# Nanobody edits against a bacterial DUF4164 family protein

The binder covers a helical surface of its target, a bacterial DUF4164 family protein, where acidic side chains flank a patch of phenylalanine, methionine, alanine and histidine. All structures and binding effects here come from computation, so they are plausible estimates rather than measurements.

Target sequence: MGRTLIERRLRDVSDRLKAVARDLAVAEEQLAHFADDADEARLRALVSETPGAEQAHREAQRHAEAMRRHRDELVAEVRQLEAAQDDLLDRLVAAGT

Starting nanobody: EVQLVESGGGLVQPGGSLRLSCAASGFTIDSRYIIGWVRRAPGKGEELVAYIFPPIGITWYADSVKGRFTISADISKNTAYLQMNSLRVEDTAVYYCARVLLRRRSGVTFDYWGQGTLVTVSS

A model of the two together, with the target as the first chain:
């Protein structure tokens, strides 16, 4: 693999990493929103003890869990891209020696 | 540039149905953004009616419309829809598509709006 190809791939990975990092920052704020809603619904269900309040709690909990999975996938993608970036940097240094 | 263009409003009798469309450009709706519908009745403030987060399919509805309205998205057309069934006179409003930002402590803000489409429910 030539130096020019390594440099092109490194730019592509770095650009993707920036995009995913921005998505992760937004997902963190959204997760905090859904987590707050789930906590409020939990407390309301404890106080009212009605089927409607319990249903609202379960729905809010499902949304927070789905958003957490989405956030965790973005974290994993960041880690994969960082590893790919490290590997490409190592190859670039080796190609220059 | 980000644009949201609503269509599908009109005059309908109580109990009728309408489907609103929101065509997005300048961003993809299958991304980090939430798309929502906000309505304003004459002389009243804004009400967030529904939103969708297309990447994972989360939907939310205000109590005033739950069970009657359905929000959806067609990623291939970069378009969100609001299916409004069992319409009532109190649903009369200008409906805006908006890009929604959800924040901690139940914060909700909007960074882009469409021009609105009028829905009139009258017998």
């Amino acid at each position: 693999m030539g130096r020019t190809l390594i440099e092109r791939r490194l730019r592509d990975v770095s650009d993707r990493l920036k995009a995913v990092a921005r998505d992760l920052a937004v997902a963190e704020e959204q997760l905090a929103h859904f987590a707050d809603d789930a906590d409020e619904a939990r407390l309301r269900a404890l106080v009212s003890e009605t089927p409607g309040a319990e249903q609202a709690h379960r729905e809010a909990q499902r949304h927070a869990e789905a958003m957490r999975r989405h956030r965790d996938e973005l974290v994993a993608e960041v880690r994969q891209l960082e590893a790919a970036q490290d590997d490409l940097l190592d190859r670039l240094v080796a190609a220059g020696t | 540039e980000v644009q949201l263009v609503e269509s599908g409003g009109g005059l309908v009798q109580p109990g009728g149905s309408l489907r609103l469309s929101c065509a997005a450009s300048g961003f993809t709706i299958d991304s980090r953004y939430i798309i929502g519908w906000v309505r304003r009745a004459p002389g009243k403030g804004e009400e967030l009616v529904a939103y969708i987060f297309p990447p994972i399919g989360i939907t939310w509805y205000a109590d005033s419309v739950k069970g009657r309205f359905t929000i959806s998205a067609d990623i291939s057309k970069n378009t969100a829809y609001l299916q409004m069934n069992s319409l009532r006179v109190e649903d009369t409003a200008v409906y805006y598509c908006a890009r929604v930002l959800l924040r901690r402590r139940s914060g909700v803000t909007f960074d882009y709006w469409g021009q609105g489409t009028l829905v009139t429910v009258s017998s």

Residues are numbered sequentially along each chain, not by an antibody scheme, and belong to the binder unless marked as the target's. Each variant is compared with the reference, the best design so far.

## Arginine in place of Ser106 and Gly107

In CDR3, Ser106 grazes target His33, Asp37 and Glu40, and Gly107 makes a backbone hydrogen bond to target His33. For this binder, the two arginines are predicted to help binding, and both are carried forward.

Arg106 lies against target Asp36, Asp37 and Glu40, forming a salt bridge with Asp37, while Arg107 keeps the backbone bond. Positive charge probably suits this acidic patch despite nearby target Arg44, although neither edit is tested alone.

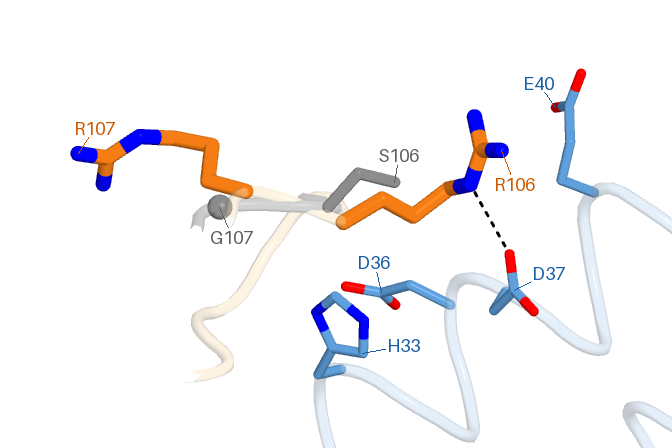
Arginine in place of Ser106 and Gly107, with old side chains gray, new ones orange, and target His33, Asp36, Asp37 and Glu40 blue. In every panel, a dashed line is a polar contact in that particular model; some don't hold up in repeat predictions, and the text doesn't count them.

## Proline in place of Ile56, isoleucine in place of Val100

Ile56 in CDR2 rests on target Ala66, Met67 and His70, while Val100 in CDR3 has no lasting contact. The predicted effect of the pair is a large impairment. No reliable binding arrangement emerges, so contacts cannot show which edit is responsible.

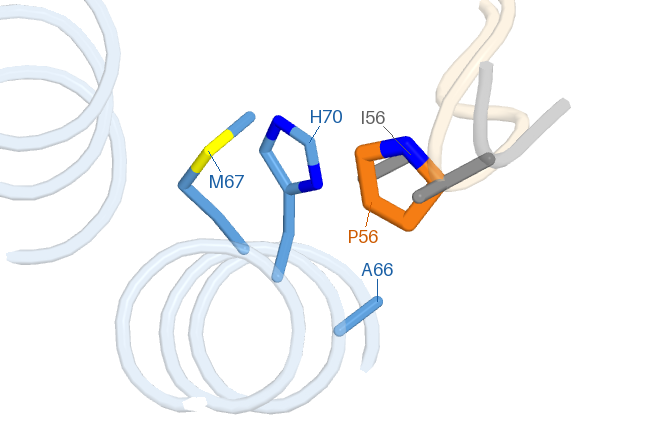
Proline in place of Ile56, with target Ala66, Met67 and His70.

## Proline in place of Ile34, glycine in place of Arg106

Ile34 in CDR1 touches target Gln30, and Arg106 covers the acidic patch. When these edits enter the reference, predicted binding declines.

Pro34 only brushes target Gln30, and Gly106 only brushes target His33. Arg32 and Phe53 also lose some packing. Removal of the salt bridge to target Asp37 is a plausible cause.

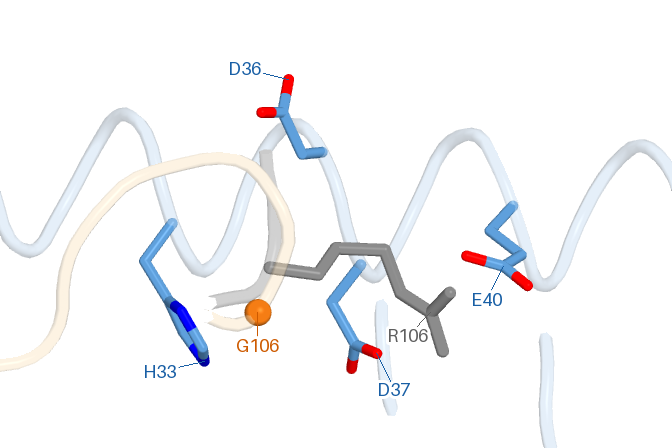
Glycine in place of Arg106, with target His33, Asp36, Asp37 and Glu40.

## Histidine in place of Phe53, glutamine in place of Leu102

Phe53 in CDR2 contacts target Met67 and His70, and Leu102 in CDR3 contacts target His33 and Phe34. Together, the edits are predicted to hinder binding severely.

The binder docks differently, with His53 against target Leu89 and Gln102 lacking a stable partner. The more polar side chains probably weaken the hydrophobic hold on the original site.

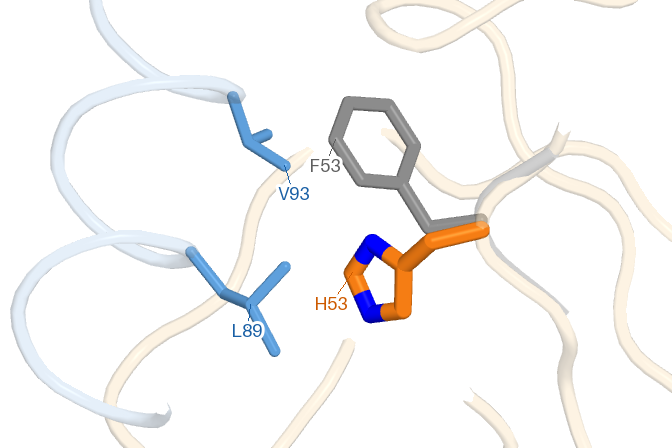
Histidine in place of Phe53, with the old binder laid onto the new pose beside target Leu89 and Val93.

## Arginine in place of Pro55

Pro55 in CDR2 lightly touches target His70. Arginine here is a probable improvement in modelled binding and joins the reference.

Arg55 touches that histidine just as lightly, and Arg32, Ile34 and Phe53 each lose some packing. The contacts do not explain the gain.

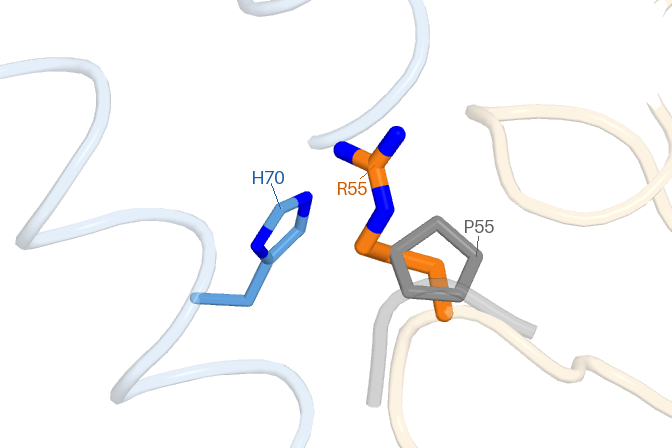
Arginine in place of Pro55, with target His70.

## Proline in place of Arg32, tyrosine in place of Phe53, glycine in place of Arg105

Arg32 in CDR1 forms a salt bridge with target Asp23 and touches target Val26. Phe53 now rests on target Gln30 and Met67, and Arg105 in CDR3 makes a backbone hydrogen bond to target Asp36. When the three edits are introduced, predicted binding falls.

Pro32 retains the packing and a backbone bond to target Gln30, Gly105 keeps its backbone bond, and Tyr53 adds a hydrogen bond to target Gln30. These may not offset the lost salt bridges, from Arg32 to target Asp23 and from Arg103 to target Glu29.

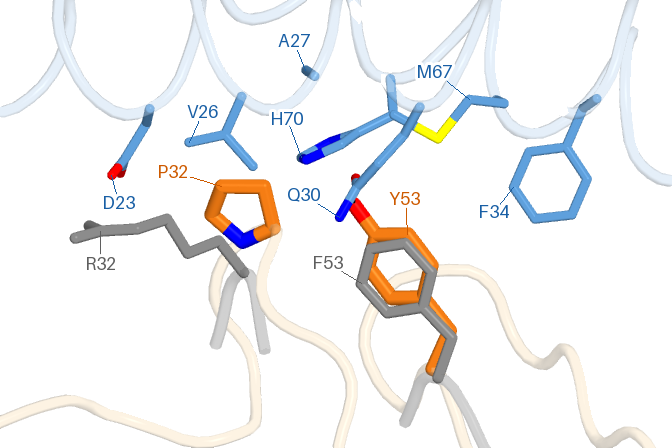
Proline in place of Arg32 and tyrosine in place of Phe53, with target residues including Asp23, Val26, Gln30 and Met67.

## Serine in place of Thr28

Thr28 in CDR1 makes no consistent target contact. For this binder, serine is predicted to be binding-neutral, and it is not kept. Ser28 also lacks a partner, so the missing methyl group probably matters little.

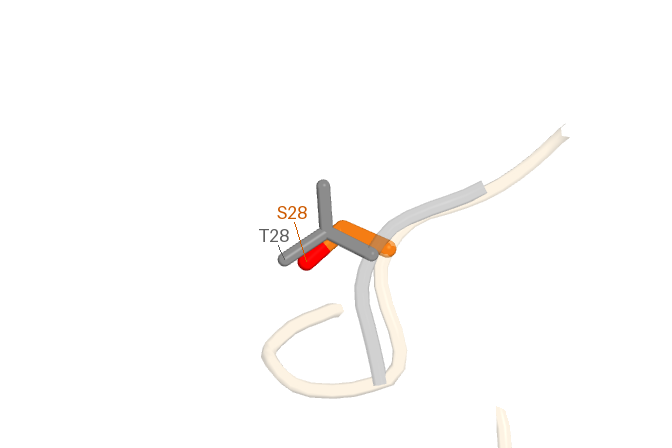
Serine in place of Thr28, with no target residue close enough to draw.

## Asparagine in place of Phe53 and Arg106, threonine in place of Arg55

Phe53 contacts target Gln30 and Met67, Arg55 grazes target His70, and Arg106 pairs with target Asp37. The expected result of the combination is a large impairment.

Asn53 and Asn106 hydrogen-bond to target Gln30 and Glu40, respectively, while Thr55 has no lasting contact. Arg32 and Arg107 lose their backbone bonds. Small polar groups appear to be poor compensation for aromatic packing and charge pairing.

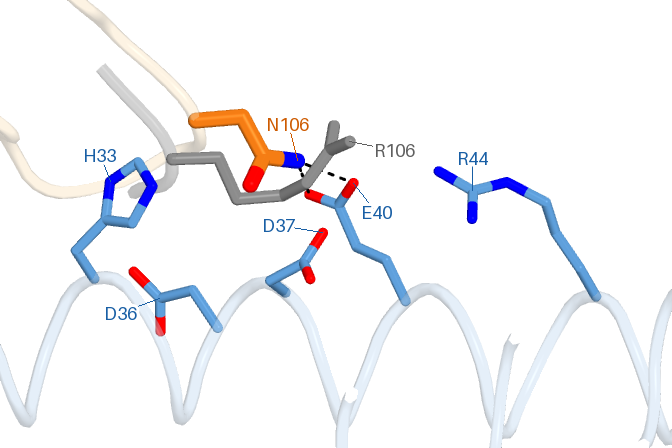
Asparagine in place of Arg106, with target His33, Asp36, Asp37, Glu40 and Arg44.

## Methionine in place of Ile56, threonine in place of Ile58, proline in place of Arg105

In CDR2, Ile56 touches target Met67 and His70, and Ile58 touches target Phe34 and His63. Arg105 has its backbone bond to target Asp36. When these edits enter the reference, predicted binding declines sharply.

The binder cannot be placed with confidence. Threonine may offer too little hydrophobic surface, or proline may distort CDR3, but neither possibility is isolated.

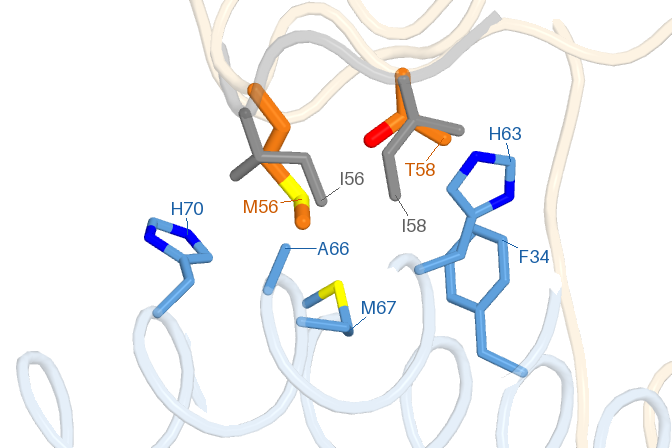
Methionine in place of Ile56 and threonine in place of Ile58, laid onto the earlier pose beside target Phe34, His63, Ala66, Met67 and His70.

## Proline in place of Ile34

Ile34 now only skims target Gln30. Proline alone is predicted to be binding-neutral, and the reference keeps isoleucine.

Pro34 makes the same marginal contact, and extra packing by Tyr33, Phe53 and Arg55 brings no clear benefit. This suggests that glycine in place of Arg106 caused the earlier paired decline, although the reference has since changed.

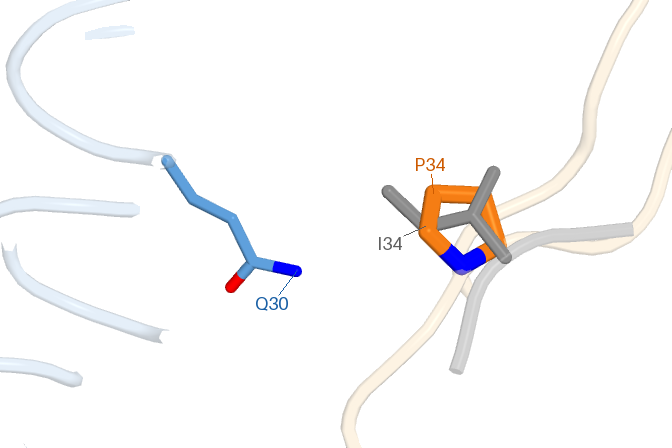
Proline in place of Ile34, with target Gln30.

## Lysine in place of Arg55 and Arg104, isoleucine in place of Leu102

Arg55 grazes target His70, Leu102 sits against target His33 and Phe34, and Arg104 in CDR3 touches target Ala32. These conservative edits amount to a large predicted impairment.

Lys55 packs against target His70 and Ile102 keeps leucine's partners, but Lys104 only brushes target Glu29. Despite some gains elsewhere, the backbone bonds from Arg103 to target His33 and from Arg105 to target Asp36 disappear, suggesting that CDR3 sits less well along the helix.

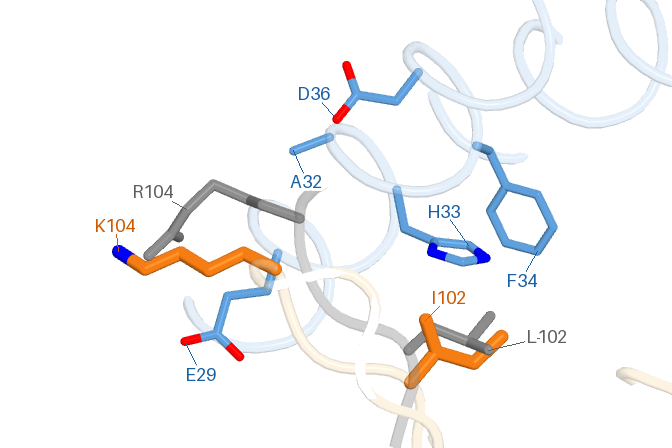
Isoleucine in place of Leu102 and lysine in place of Arg104, with target Glu29, Ala32, His33, Phe34 and Asp36.

## Tyrosine in place of Phe53, leucine in place of Pro54, proline in place of Ile56

In CDR2, Phe53 contacts target Gln30 and Met67, Pro54 has no regular partner, and Ile56 contacts target Met67 and His70. When the three edits are introduced, predicted binding improves, and all are carried forward.

Tyr53 keeps the packing and adds a hydrogen bond to target Gln30. Pro56 retains isoleucine's partners, and Leu54 gains none. Nearby, Tyr51 now meets target Phe34, while Arg55 forms a salt bridge with target Asp23 and rests on target His70. Tyr53 and Pro56 both appeared in poorer variants, so the benefit may depend on reshaping the loop as a whole.

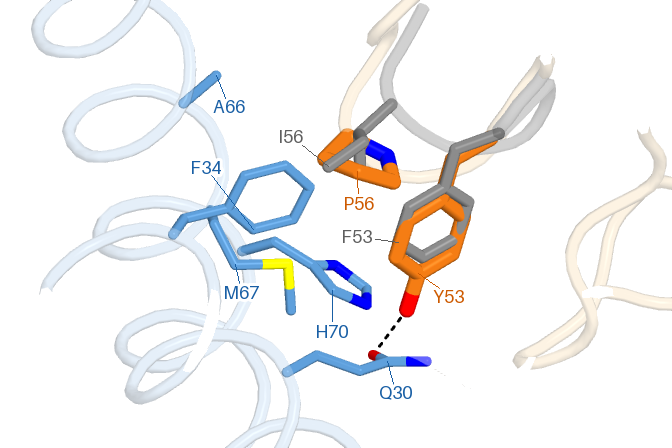
Tyrosine in place of Phe53 and proline in place of Ile56, with target Gln30, Phe34, Ala66, Met67 and His70.

## Leucine in place of Arg55

Arg55 now engages target Asp23 and His70. For this binder, leucine is predicted to hinder binding.

Leu55 keeps the histidine contact but cannot form the salt bridge, and Tyr51 and Pro56 lose some packing. Arginine probably supplies both a complementary charge and support for the loop's position.

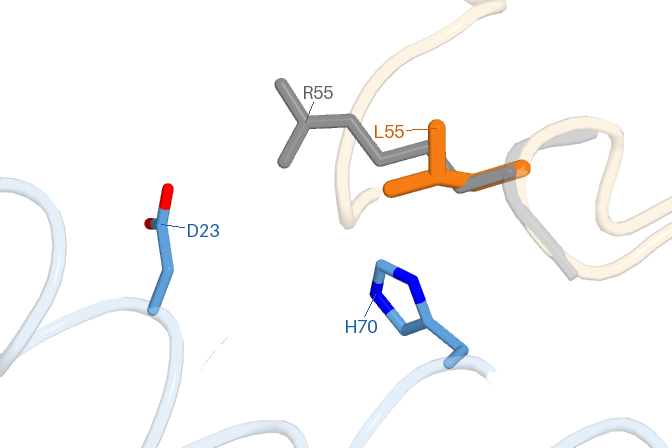
Leucine in place of Arg55, with target Asp23 and His70.

## Tyrosine in place of Ile58

Ile58 nestles against target Phe34, His63 and Ala66. Tyrosine here is a probable impairment of modelled binding, and a large one. No dependable pose remains to explain it, though the ring may be too bulky for this space.

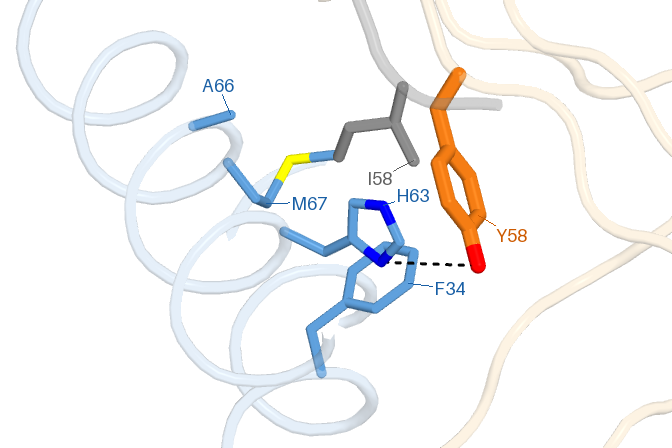
Tyrosine in place of Ile58, with target Phe34, His63, Ala66 and Met67.

## Alanine in place of Tyr51

Tyr51 in CDR2 lies against target Phe34. When alanine is introduced, predicted binding drops steeply. Ala51 makes no stable target contact, suggesting that the ring is needed to cover the phenylalanine or brace neighboring binder residues.

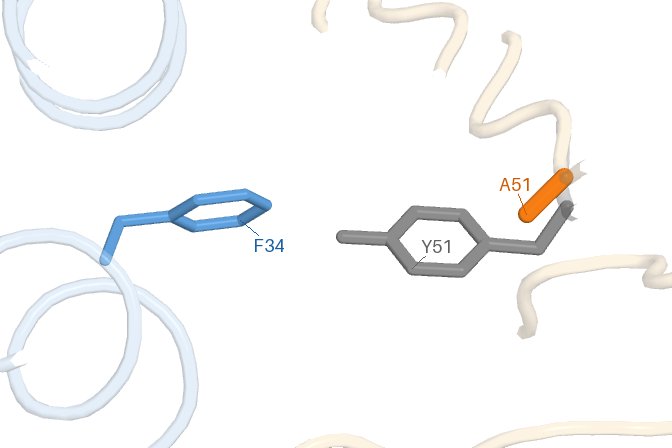
Alanine in place of Tyr51, with target Phe34.

## Lysine in place of Arg32, isoleucine in place of Tyr53, serine in place of Pro56

Arg32 engages target Asp23, Val26 and Gln30. Tyr53 contacts target Gln30 and Met67, and Pro56 contacts target Met67 and His70. Together, the edits are predicted to hinder binding greatly.

The binder's placement becomes uncertain. Losing tyrosine's hydrogen bond and proline's rigidity could contribute, but no single edit can be blamed.

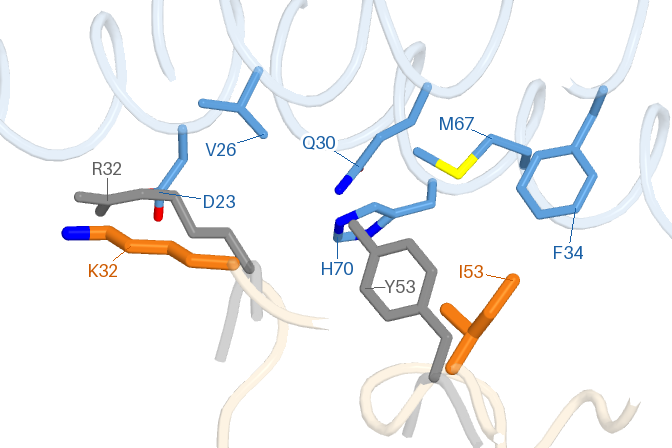
Lysine in place of Arg32 and isoleucine in place of Tyr53, laid onto the earlier pose beside target residues including Asp23, Val26, Gln30 and Met67.

## Proline in place of Arg32, glycine in place of Arg103 and Arg106

These arginines form salt bridges with target Asp23, Glu29 and Asp37, respectively. The predicted effect of replacing them is an impairment.

Pro32 and Gly103 preserve their backbone bonds, but Gly106 only grazes target His33. All three salt bridges vanish, as does the one from Arg55 to target Asp23, so poorer charge complementarity is the likely reason.

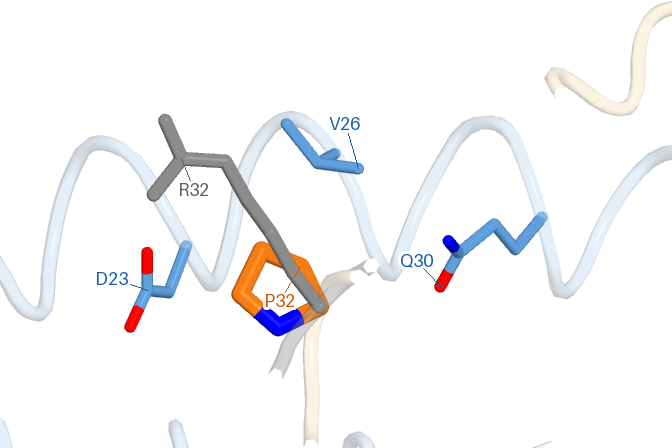
Proline in place of Arg32, with target Asp23, Val26 and Gln30.

## The final design and what the target favors

The best design carries Tyr53, Leu54, Arg55, Pro56, Arg106 and Arg107. It is predicted to bind far better than the starting nanobody, with a confidently modelled interface.

Final sequence: EVQLVESGGGLVQPGGSLRLSCAASGFTIDSRYIIGWVRRAPGKGEELVAYIYLRPGITWYADSVKGRFTISADISKNTAYLQMNSLRVEDTAVYYCARVLLRRRRRVTFDYWGQGTLVTVSS

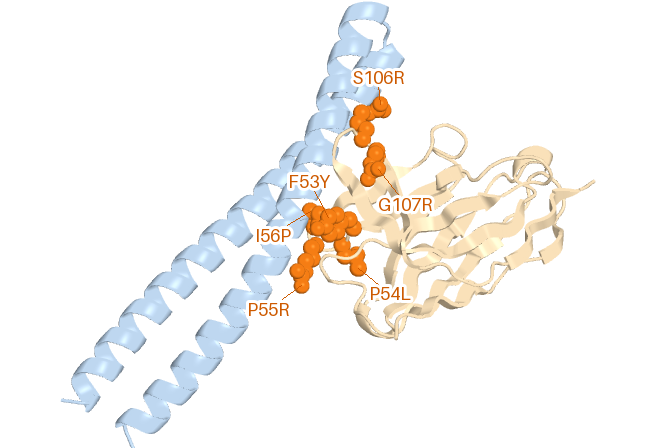
The final complex, with the target pale blue, the binder pale orange and side chains that differ from the start as orange spheres.

The predictions favor a hydrophobic center around target Phe34 and Met67. On the binder, this means aromatic rings at 51 and 53, isoleucine at 58, leucine at 102 and a nonpolar residue at 56, with proline favored there alongside Tyr53 and Leu54. Single edits give the most direct support for Tyr51 and Ile58.

Around that center, they favor arginines facing the target's acids: binder positions 32 and 55 at target Asp23, 103 at target Glu29, and 106 at target Asp37. Framework Lys66 adds a salt bridge with target Glu59, and backbone hydrogen bonds hold CDR3 against target His33 and Asp36.

Serine at 28 and proline at 34 appear tolerated. The predictions argue against stripping the arginines, putting small or polar side chains in the hydrophobic center, enlarging position 58 to a ring, or making even conservative edits that disturb the CDR3 backbone bonds.